Substitutions in a minibinder for a helix-turn-helix transcriptional regulator

The target was a helix-turn-helix transcriptional regulator from Rhodobacterales.

Target sequence: MTDMTAHDSATDRLTGVLDLMRQSLKASAAVIYWIDRPLGTPIAHRGFRGDFFPGYDAEHGWEDPIGVDRVVKRGSRIAYLKQTVNHVASRYTRFMEDAGFSDAMTMVLSDADAPMIGIGVMKAHDDPPVDPETTHVADAIQTYLERDLIYNPAIRRRYVDRKLSHRFGLSPREREVVTLIADGAANHDIAVALGIAPATVKTHLMRSFDKLGVGSRSAAMRMLLEPNPDVLRG

Starting binder sequence: MKVNYKALREHFESLLEEALKDLENADDDDQAGIASAYIDVVFEALKDIMGLSDNGLISEKEYKKFNKVLKKYQKKKEKALK

This is the structural model for those sequences.
């Protein structure tokens, strides 16, 4: 039986991360996004005016001093705008001030050494400022969220789908079929769920197994359901 | 206060309640193992927050509130595993 709410559950879980971040750190806005996608298409966001992301994408994203690629290149998991620019005014800090933000945080969640998810947290002028209490709690939250992504079934399904699309070259249809295999669906159930002939399911499975480098359904399920970074299991 | 510790505790309690239901309702050892590991992830998060007391960044009062949550759910997990 396919979990018909799997996509909605993953979206709900990731949206809940925004609520956690905003509420626990007393911040006015937050955004969560896949690292390999433009910020103009986030997974979810809260507390931004409608003109923020168009302005970011059009003029300011490339100059973000705490953009995810810069945070990763520095070997960091979290960076804070004020700490990074050392209070020097810039085009970017004016953009943030015009948007009503006095500071920001970029948090990176990685699968082992591979960055996956970025989280932006924005402090408005009236929000409590970032201080050692804030940064130490944010470090603890980052560690927790990184572990949570690996163990959360809905997010694991989204992680598997991202891995399938980027590492193995599966077509969109092949990804749909393989995702249903990971949920335990039989070929007939896959055919019904996708509105295609059983022979077509079989063809997609054979192509998918070839691309995955596995010889059987059980080998495919083992690869898909086991998290690849054993470091997160300890 | 720069951090809302009540909101943070409530978030963790909600996750623990959900994960305990998953553990209690598990159909096989694999499902039970996943639920148990998830509960342990939340326990480690609680302990990480409590550890801030070593640096004076969290009050003794907040430490005790987080410890109460940890002890409560450790007992519940032990019962669910029986």
């Amino acid at each position: 039986m396919t979990d018909m709410t799997a996509h909605d559950s993953a979206t709900d879980r990731l949206t809940g991360v925004l609520d956690l971040m905003r509420q626990s750190l007393k911040a006015s806005a937050a955004v969560i996004y896949w690292i390999d996608r433009p910020l103009g298409t986030p997974i979810a966001h809260r507390g931004f005016r409608g003109d923020f992301f168009p302005g970011y994408d059009a003029e300011h994203g490339w100059e973000d001093p705490i953009g995810v690629d810069r945070v990763v290149k520095r070997g960091s998991r979290i960076a804070y705008l004020k700490q990074t620019v050392n209070h020097v005014a810039s085009r970017y800090t004016r953009f943030m001030e015009d948007a009503g933000f006095s500071d920001a945080m970029t948090m990176v969640l990685s699968d082992a050494d591979a960055p996956m998810i970025g989280i932006g947290v924005m402090k408005a002028h009236d929000d409590p400022p970032v201080d050692p209490e804030t940064t130490h709690v944010a470090d603890a939250i980052q560690t927790y969220l990184e572990r949570d992504l690996i163990y959360n079934p809905a997010i694991r399904r989204r992680y598997v789908d991202r891995k399938l699309s980027h590492r193995f070259g599966l077509s969109p249809r092949e990804r749909e079929v393989v995702t249903l295999i990971a949920d335990g669906a039989a070929n007939h159930d896959i055919a019904v769920a996708l509105g295609i002939a059983p022979a077509t399911v079989k063809t997609h499975l054979m192509r998918s197994f070839d691309k995955l480098g596995v010889g059987s359904r059980s080998a495919a399920m083992r690869m898909l359901l086991e998290p690849n970074p054993d470091v997160l299991r300890g | 206060m720069k951090v809302n510790y009540k909101a943070l505790r409530e978030h963790f309690e909600s996750l623990l309640e959900e994960a305990l239901k998953d553990l209690e309702n598990a159909d096989d050892d694999d499902q039970a193992g996943i639920a148990s590991a998830y509960i342990d992830v939340v326990f480690e998060a609680l302990k990480d927050i409590m550890g801030l007391s070593d640096n004076g960044l969290i009050s003794e009062k907040e430490y005790k509130k987080f410890n109460k949550v940890l002890k409560k759910y450790q007992k519940k997990k032990e019962k669910a595993l029986k």

Every structure and every effect on binding described here is a computational prediction, not a measurement.

The first round changed the binder's Y to F at position 38 and L to K at position 57. The pair was predicted to impair binding and was dropped. Y38, in the binder's second helix, had hydrogen bonded to the target's R13 and D148 and rested against Y151. Phenylalanine lacks the hydroxyl for those bonds, and it only grazed the target. In the loop after that helix, L57 had lain against the target's P132 and H136, whereas lysine kept only H136. Either loss could have mattered.

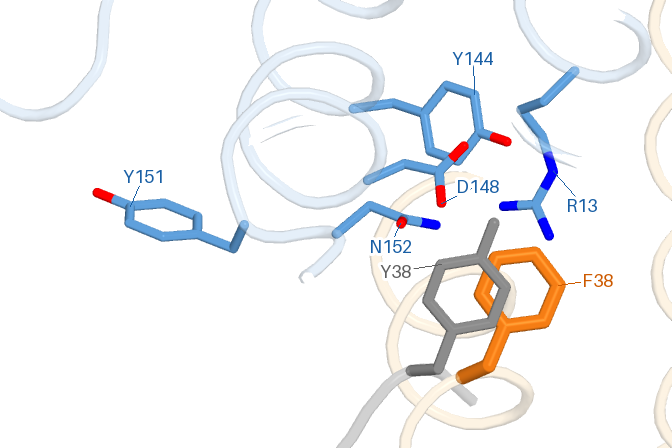
Y to F at position 38 near the target's R13, Y144, D148 and Y151, with the old side chain in gray, the new in orange and target residues in blue. Only one of the repeated predictions is pictured each time, with dashes for its possible hydrogen bonds; only those that persist from model to model count as bonds in the text.

Round two tried A to G at position 37 and L to Y at position 57. Predicted binding improved, and this became the running best. Glycine gave up alanine's contact with the target's Y151, while Y57 met the same P132 and H136 as leucine had. A flat ring can stack well against proline and histidine, which may explain the gain, though neither substitution was tested alone.

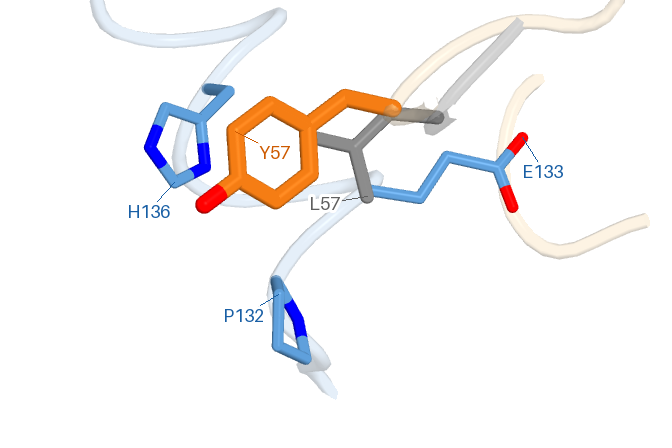
L to Y at position 57, with the target's P132, E133 and H136.

Next came A to M at position 45 and I to V at position 49, which were predicted to impair binding severely and were discarded. A45, in the second helix, had sat against the target's Y144, and methionine reached A140 and I141 as well. Position 49 brushed the target's A140 before and after. A long side chain may have crowded a spot where the helix lay close to the target.

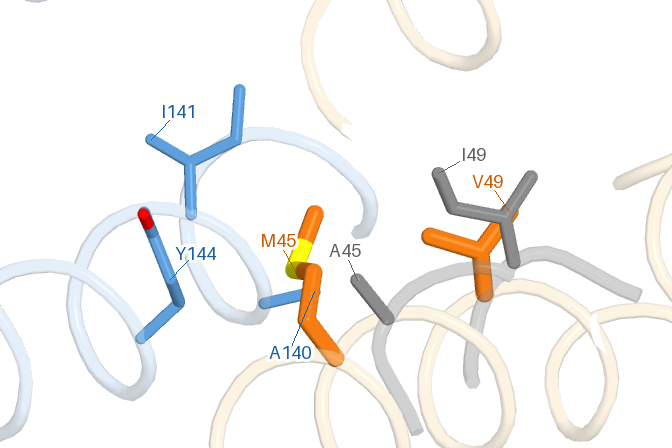
A to M at position 45 and I to V at position 49, with the target's A140, I141 and Y144.

Round four combined L to I at position 15, Y to K at position 38 and L to I at position 52. Modelled binding fell sharply, and the running best stood. The variant could not be placed reliably on the target, so its contacts were unknown. Previously, L15 had grazed the target's Y144, Y38 had leaned on D148, and L52 had covered H136 and V137. Losing the ring at 38, or putting isoleucine's early branch into both helices, might have spoiled the fit.

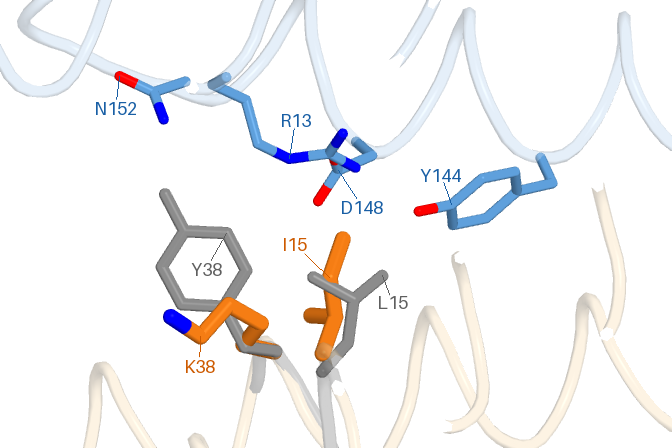
Y to K at position 38 and L to I at position 15, with the variant laid onto the earlier pose near the target's R13, Y144 and D148.

In round five, N to L at position 4 came with A to D at position 7. A large predicted loss of binding ruled them out. Again, no trustworthy arrangement of the complex emerged. N4, just before the binder's first helix, had nestled against the target's S24 and K26 and shared a backbone hydrogen bond with S24, while A7 had touched Q23. Asparagine often caps the start of a helix, which leucine cannot do, and aspartate may have suited alanine's spot poorly.

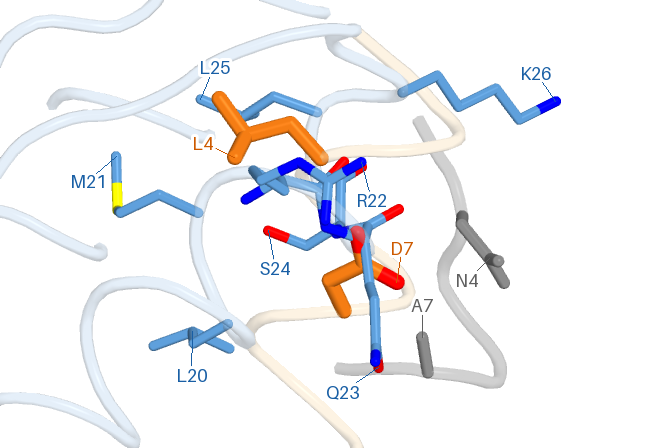
N to L at position 4 and A to D at position 7, with the variant laid onto the earlier pose beside the target's L20 through K26.

Round six brought L to E at position 15, Y to W at position 38 and Y to F at position 57. Together they were predicted to improve binding, and all were carried into the running best. E15 hydrogen bonded to the target's Y144, which leucine had hardly reached, although it sat near the like charge of D148. Where Y38 had rested on D148, W38 hydrogen bonded to it, lay against the target's R13 and Y151, and made a backbone hydrogen bond to Y151. Tryptophan's broad ring and NH donor seemed suited to this partly polar patch. F57 kept P132 and H136, suggesting that the hydroxyl there was dispensable. The credit could not be divided.

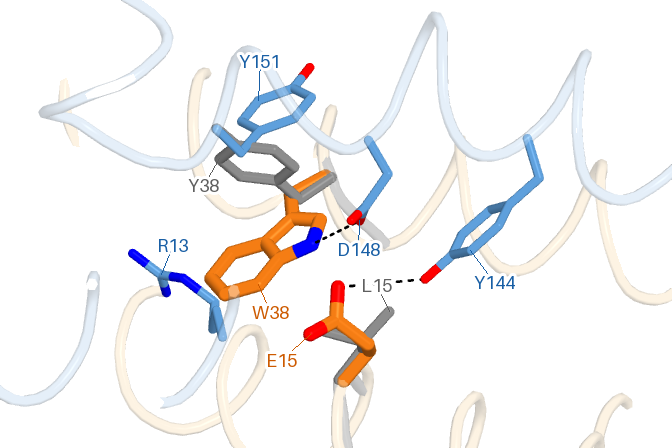
Y to W at position 38 and L to E at position 15, with the old binder laid onto the new pose near the target's R13, Y144, D148 and Y151.

Round seven swapped F to L at position 12 and L to F at position 52. The prediction was for much weaker binding, so neither stayed. Position 12 still touched the target's Y144, and position 52 still touched H136 and V137. Elsewhere, the binder's L8 lost the target's S24 and its W38 lost R13. Trading bulk between these sites may have shifted the helices, but the local contacts did not explain so large a drop.

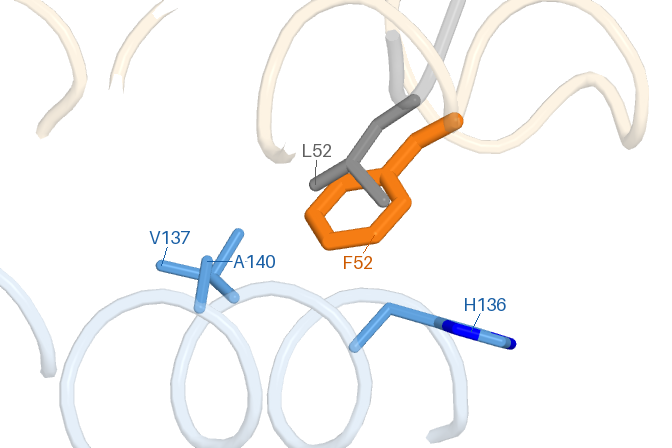
L to F at position 52, with the target's H136, V137 and A140.

N to T at position 4 and W to Y at position 38 followed in round eight. They were predicted to impair binding and were set aside. T4 kept the backbone bond with the target's S24 and added a hydrogen bond to the backbone of Q23, but lost asparagine's close fit against S24 and K26. Y38 hydrogen bonded to the target's Y144 and D148 while giving up R13. The new hydrogen bonds apparently did not make up for what was lost.

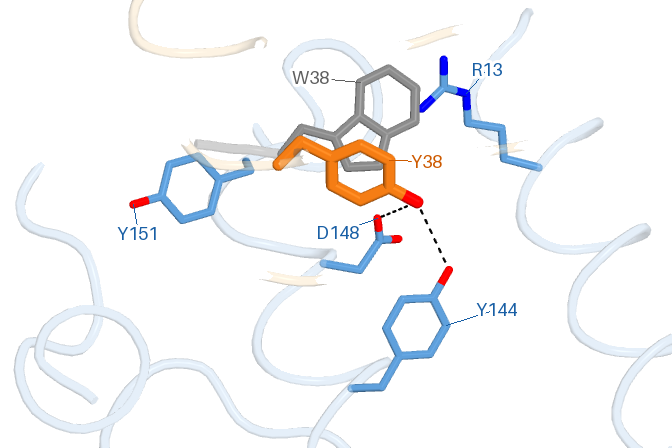
W to Y at position 38, with the target's R13, Y144, D148 and Y151.

Round nine made the substitutions L to M at position 8, E to K at position 18 and L to F at position 52. Computed binding worsened, leaving the running best unchanged. M8 added the target's V137 to leucine's S24 and I141, F52 added A140, and K18 lost glutamate's faint contact with S9 and R13. Meanwhile, the binder's W38 lost its hydrogen bond to the target's D148. Both variants carrying F52 had fared worse, hinting that the ring was too bulky there.

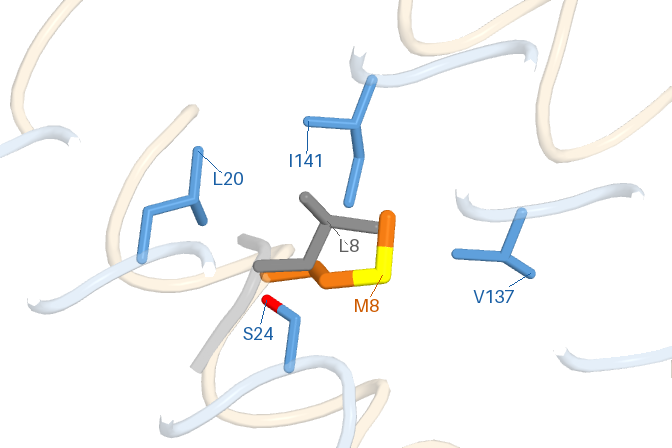
L to M at position 8, with the target's L20, S24, V137 and I141.

Round ten paired I to F at position 34 with W to Y at position 38. Predicted binding was about the same, and the running best was retained. F34 lay on the target's Y151 as isoleucine had, and Y38 again bonded to Y144 and D148. Tyrosine thus looked workable at 38, which cast suspicion on T4 in round eight.

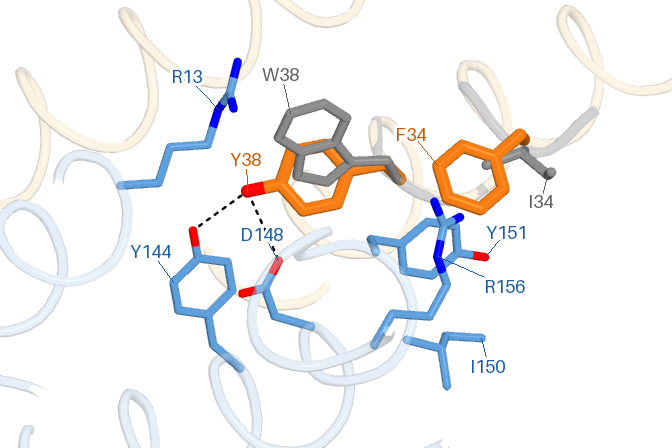
W to Y at position 38 and I to F at position 34, near the target's R13, Y144, D148 and Y151.

In round eleven, V to Q at position 3 and D to A at position 48 were predicted to impair binding greatly, and both were dropped. Q3 kept valine's contacts with the target's E133 and V137 and hydrogen bonded to T134. However, the binder's M1 lost its backbone bond to the target's K26, and its K2 left P128 and P129, so glutamine may have displaced the N-terminal loop. A48 also gave up aspartate's light contact with the target's T143 and R147, possibly forfeiting an attraction to that arginine.

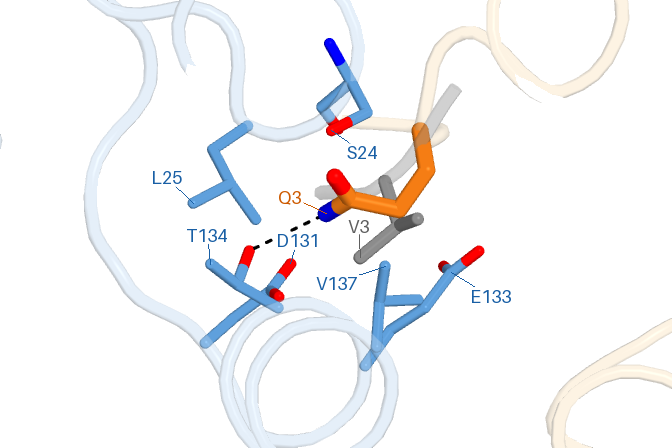
V to Q at position 3, with the target's D131, E133, T134 and V137.

Round twelve introduced A to E at position 7, L to I at position 8 and F to K at position 57. Binding was predicted to suffer badly, and the variant went no further. E7 still met the target's Q23, and I8 still met S24 and I141. K57 lost the target's P132, as in round one, and the binder's W38 lost R13 and its hydrogen bond to D148. A flexible, charged side chain was plausibly a poor replacement for a ring lying on proline.

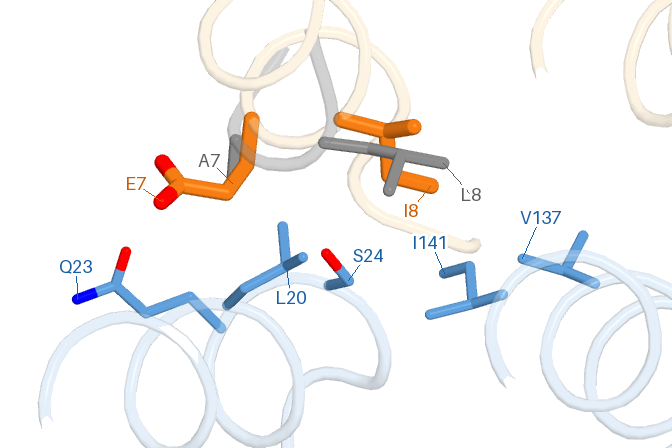
L to I at position 8 and A to E at position 7, near the target's L20, Q23, S24 and I141.

K to V at position 2 and L to I at position 8 made up round thirteen. They left predicted binding essentially unchanged and were not adopted. V2 kept the target's P128 and D131 and traded P129 for E133, while I8 preserved leucine's contacts. This tolerance of isoleucine pointed toward E7 or K57 as the trouble in round twelve.

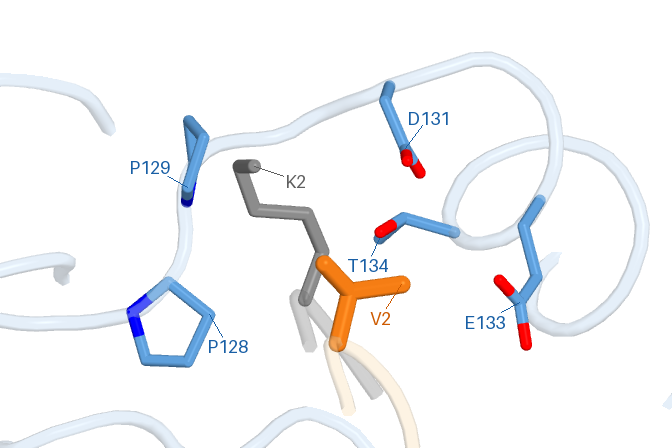
K to V at position 2, with the target's P128, P129, D131 and E133.

Round fourteen tested M to Q at position 1 and A to L at position 45. The pair was predicted to impair binding and was rejected. Q1 kept the bond to the target's K26, which used the binder's backbone. L45 reached the target's A140 as well as Y144, but the binder's H11 lost its hold on Y144 and its W38 lost the bond to D148. As with methionine, extra bulk at 45 may have pushed neighbors out of place.

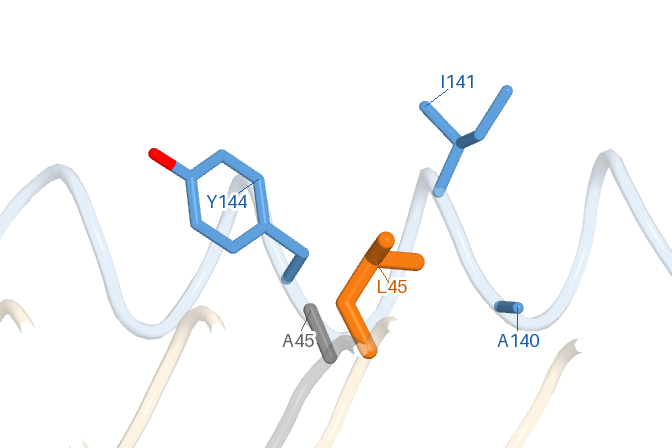
A to L at position 45, with the target's A140, I141 and Y144.

Round fifteen revisited E to K at position 18 and W to Y at position 38. The predicted effect on binding was negligible, so the running best held. K18 had no lasting contact with the target, and Y38 hydrogen bonded to its Y144 while resting on D148 and Y151. This suggested that round nine's loss had come from M8 or F52.

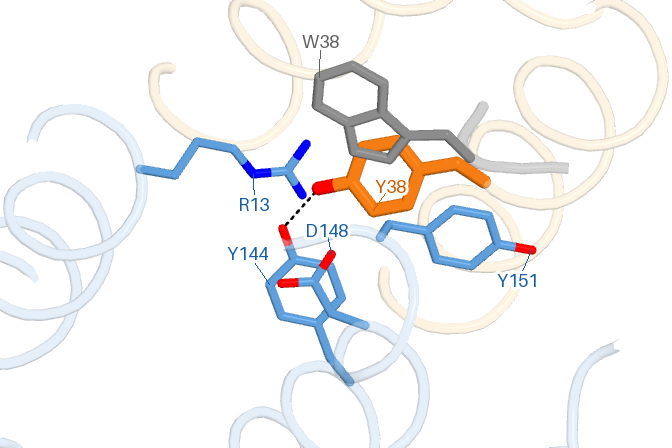
W to Y at position 38, with the target's R13, Y144, D148 and Y151.

Round sixteen tried E to F at position 18, G to A at position 37 and E to I at position 44. Modelled binding hardly moved, and none was kept. F18 settled against the target's R13, while positions 37 and 44 still only skimmed Y151 and R147, respectively. Alanine's apparently harmless return hinted that round two's gain had owed more to the ring at 57.

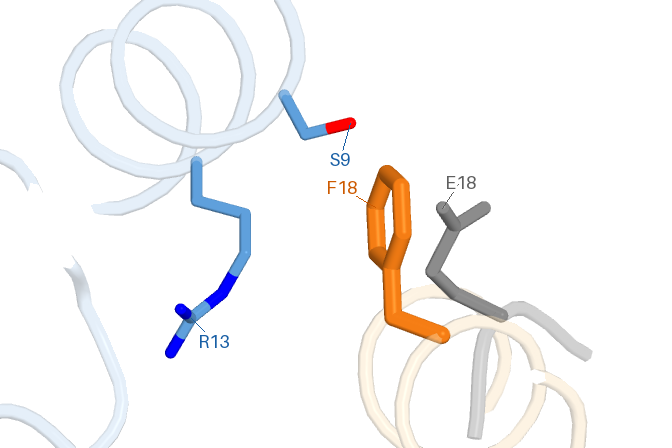
E to F at position 18, with the target's S9 and R13.

The best design overall came from round six and differed from the start by E15, G37, W38 and F57. It was predicted to bind far better than the starting design, with a confidently modelled interface.

Final binder sequence: MKVNYKALREHFESELEEALKDLENADDDDQAGIASGWIDVVFEALKDIMGLSDNGFISEKEYKKFNKVLKKYQKKKEKALK

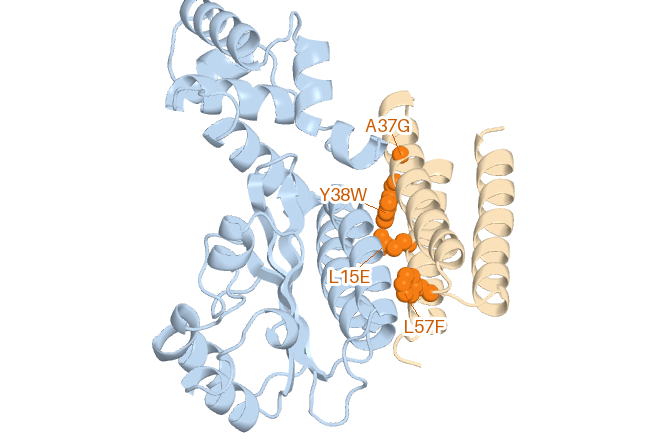
The final complex, with the target in pale blue, the binder in pale orange and side chains that differ from the start as orange spheres.

For this target, the predictions favor an aromatic hydrogen bond donor, W or Y, at binder position 38 beside the target's D148 and Y151, and a ring at 57 against P132 and H136. They favor surrounding the target's Y144 with the binder's H11, F12, E15, V41 and a small A45. Medium aliphatic side chains suit the nearby hydrophobic surface, with L or I at 8 on the target's I141 and L at 52 on H136 and V137. The binder's V3, N4 and A7 seem worth preserving, while positions 2, 18, 34, 37 and 44 look more forgiving. The predictions argue against bulk at 45, phenylalanine at 52, lysine at 57, acidic residues at 7, and F or K at 38, although each was tested only alongside other substitutions.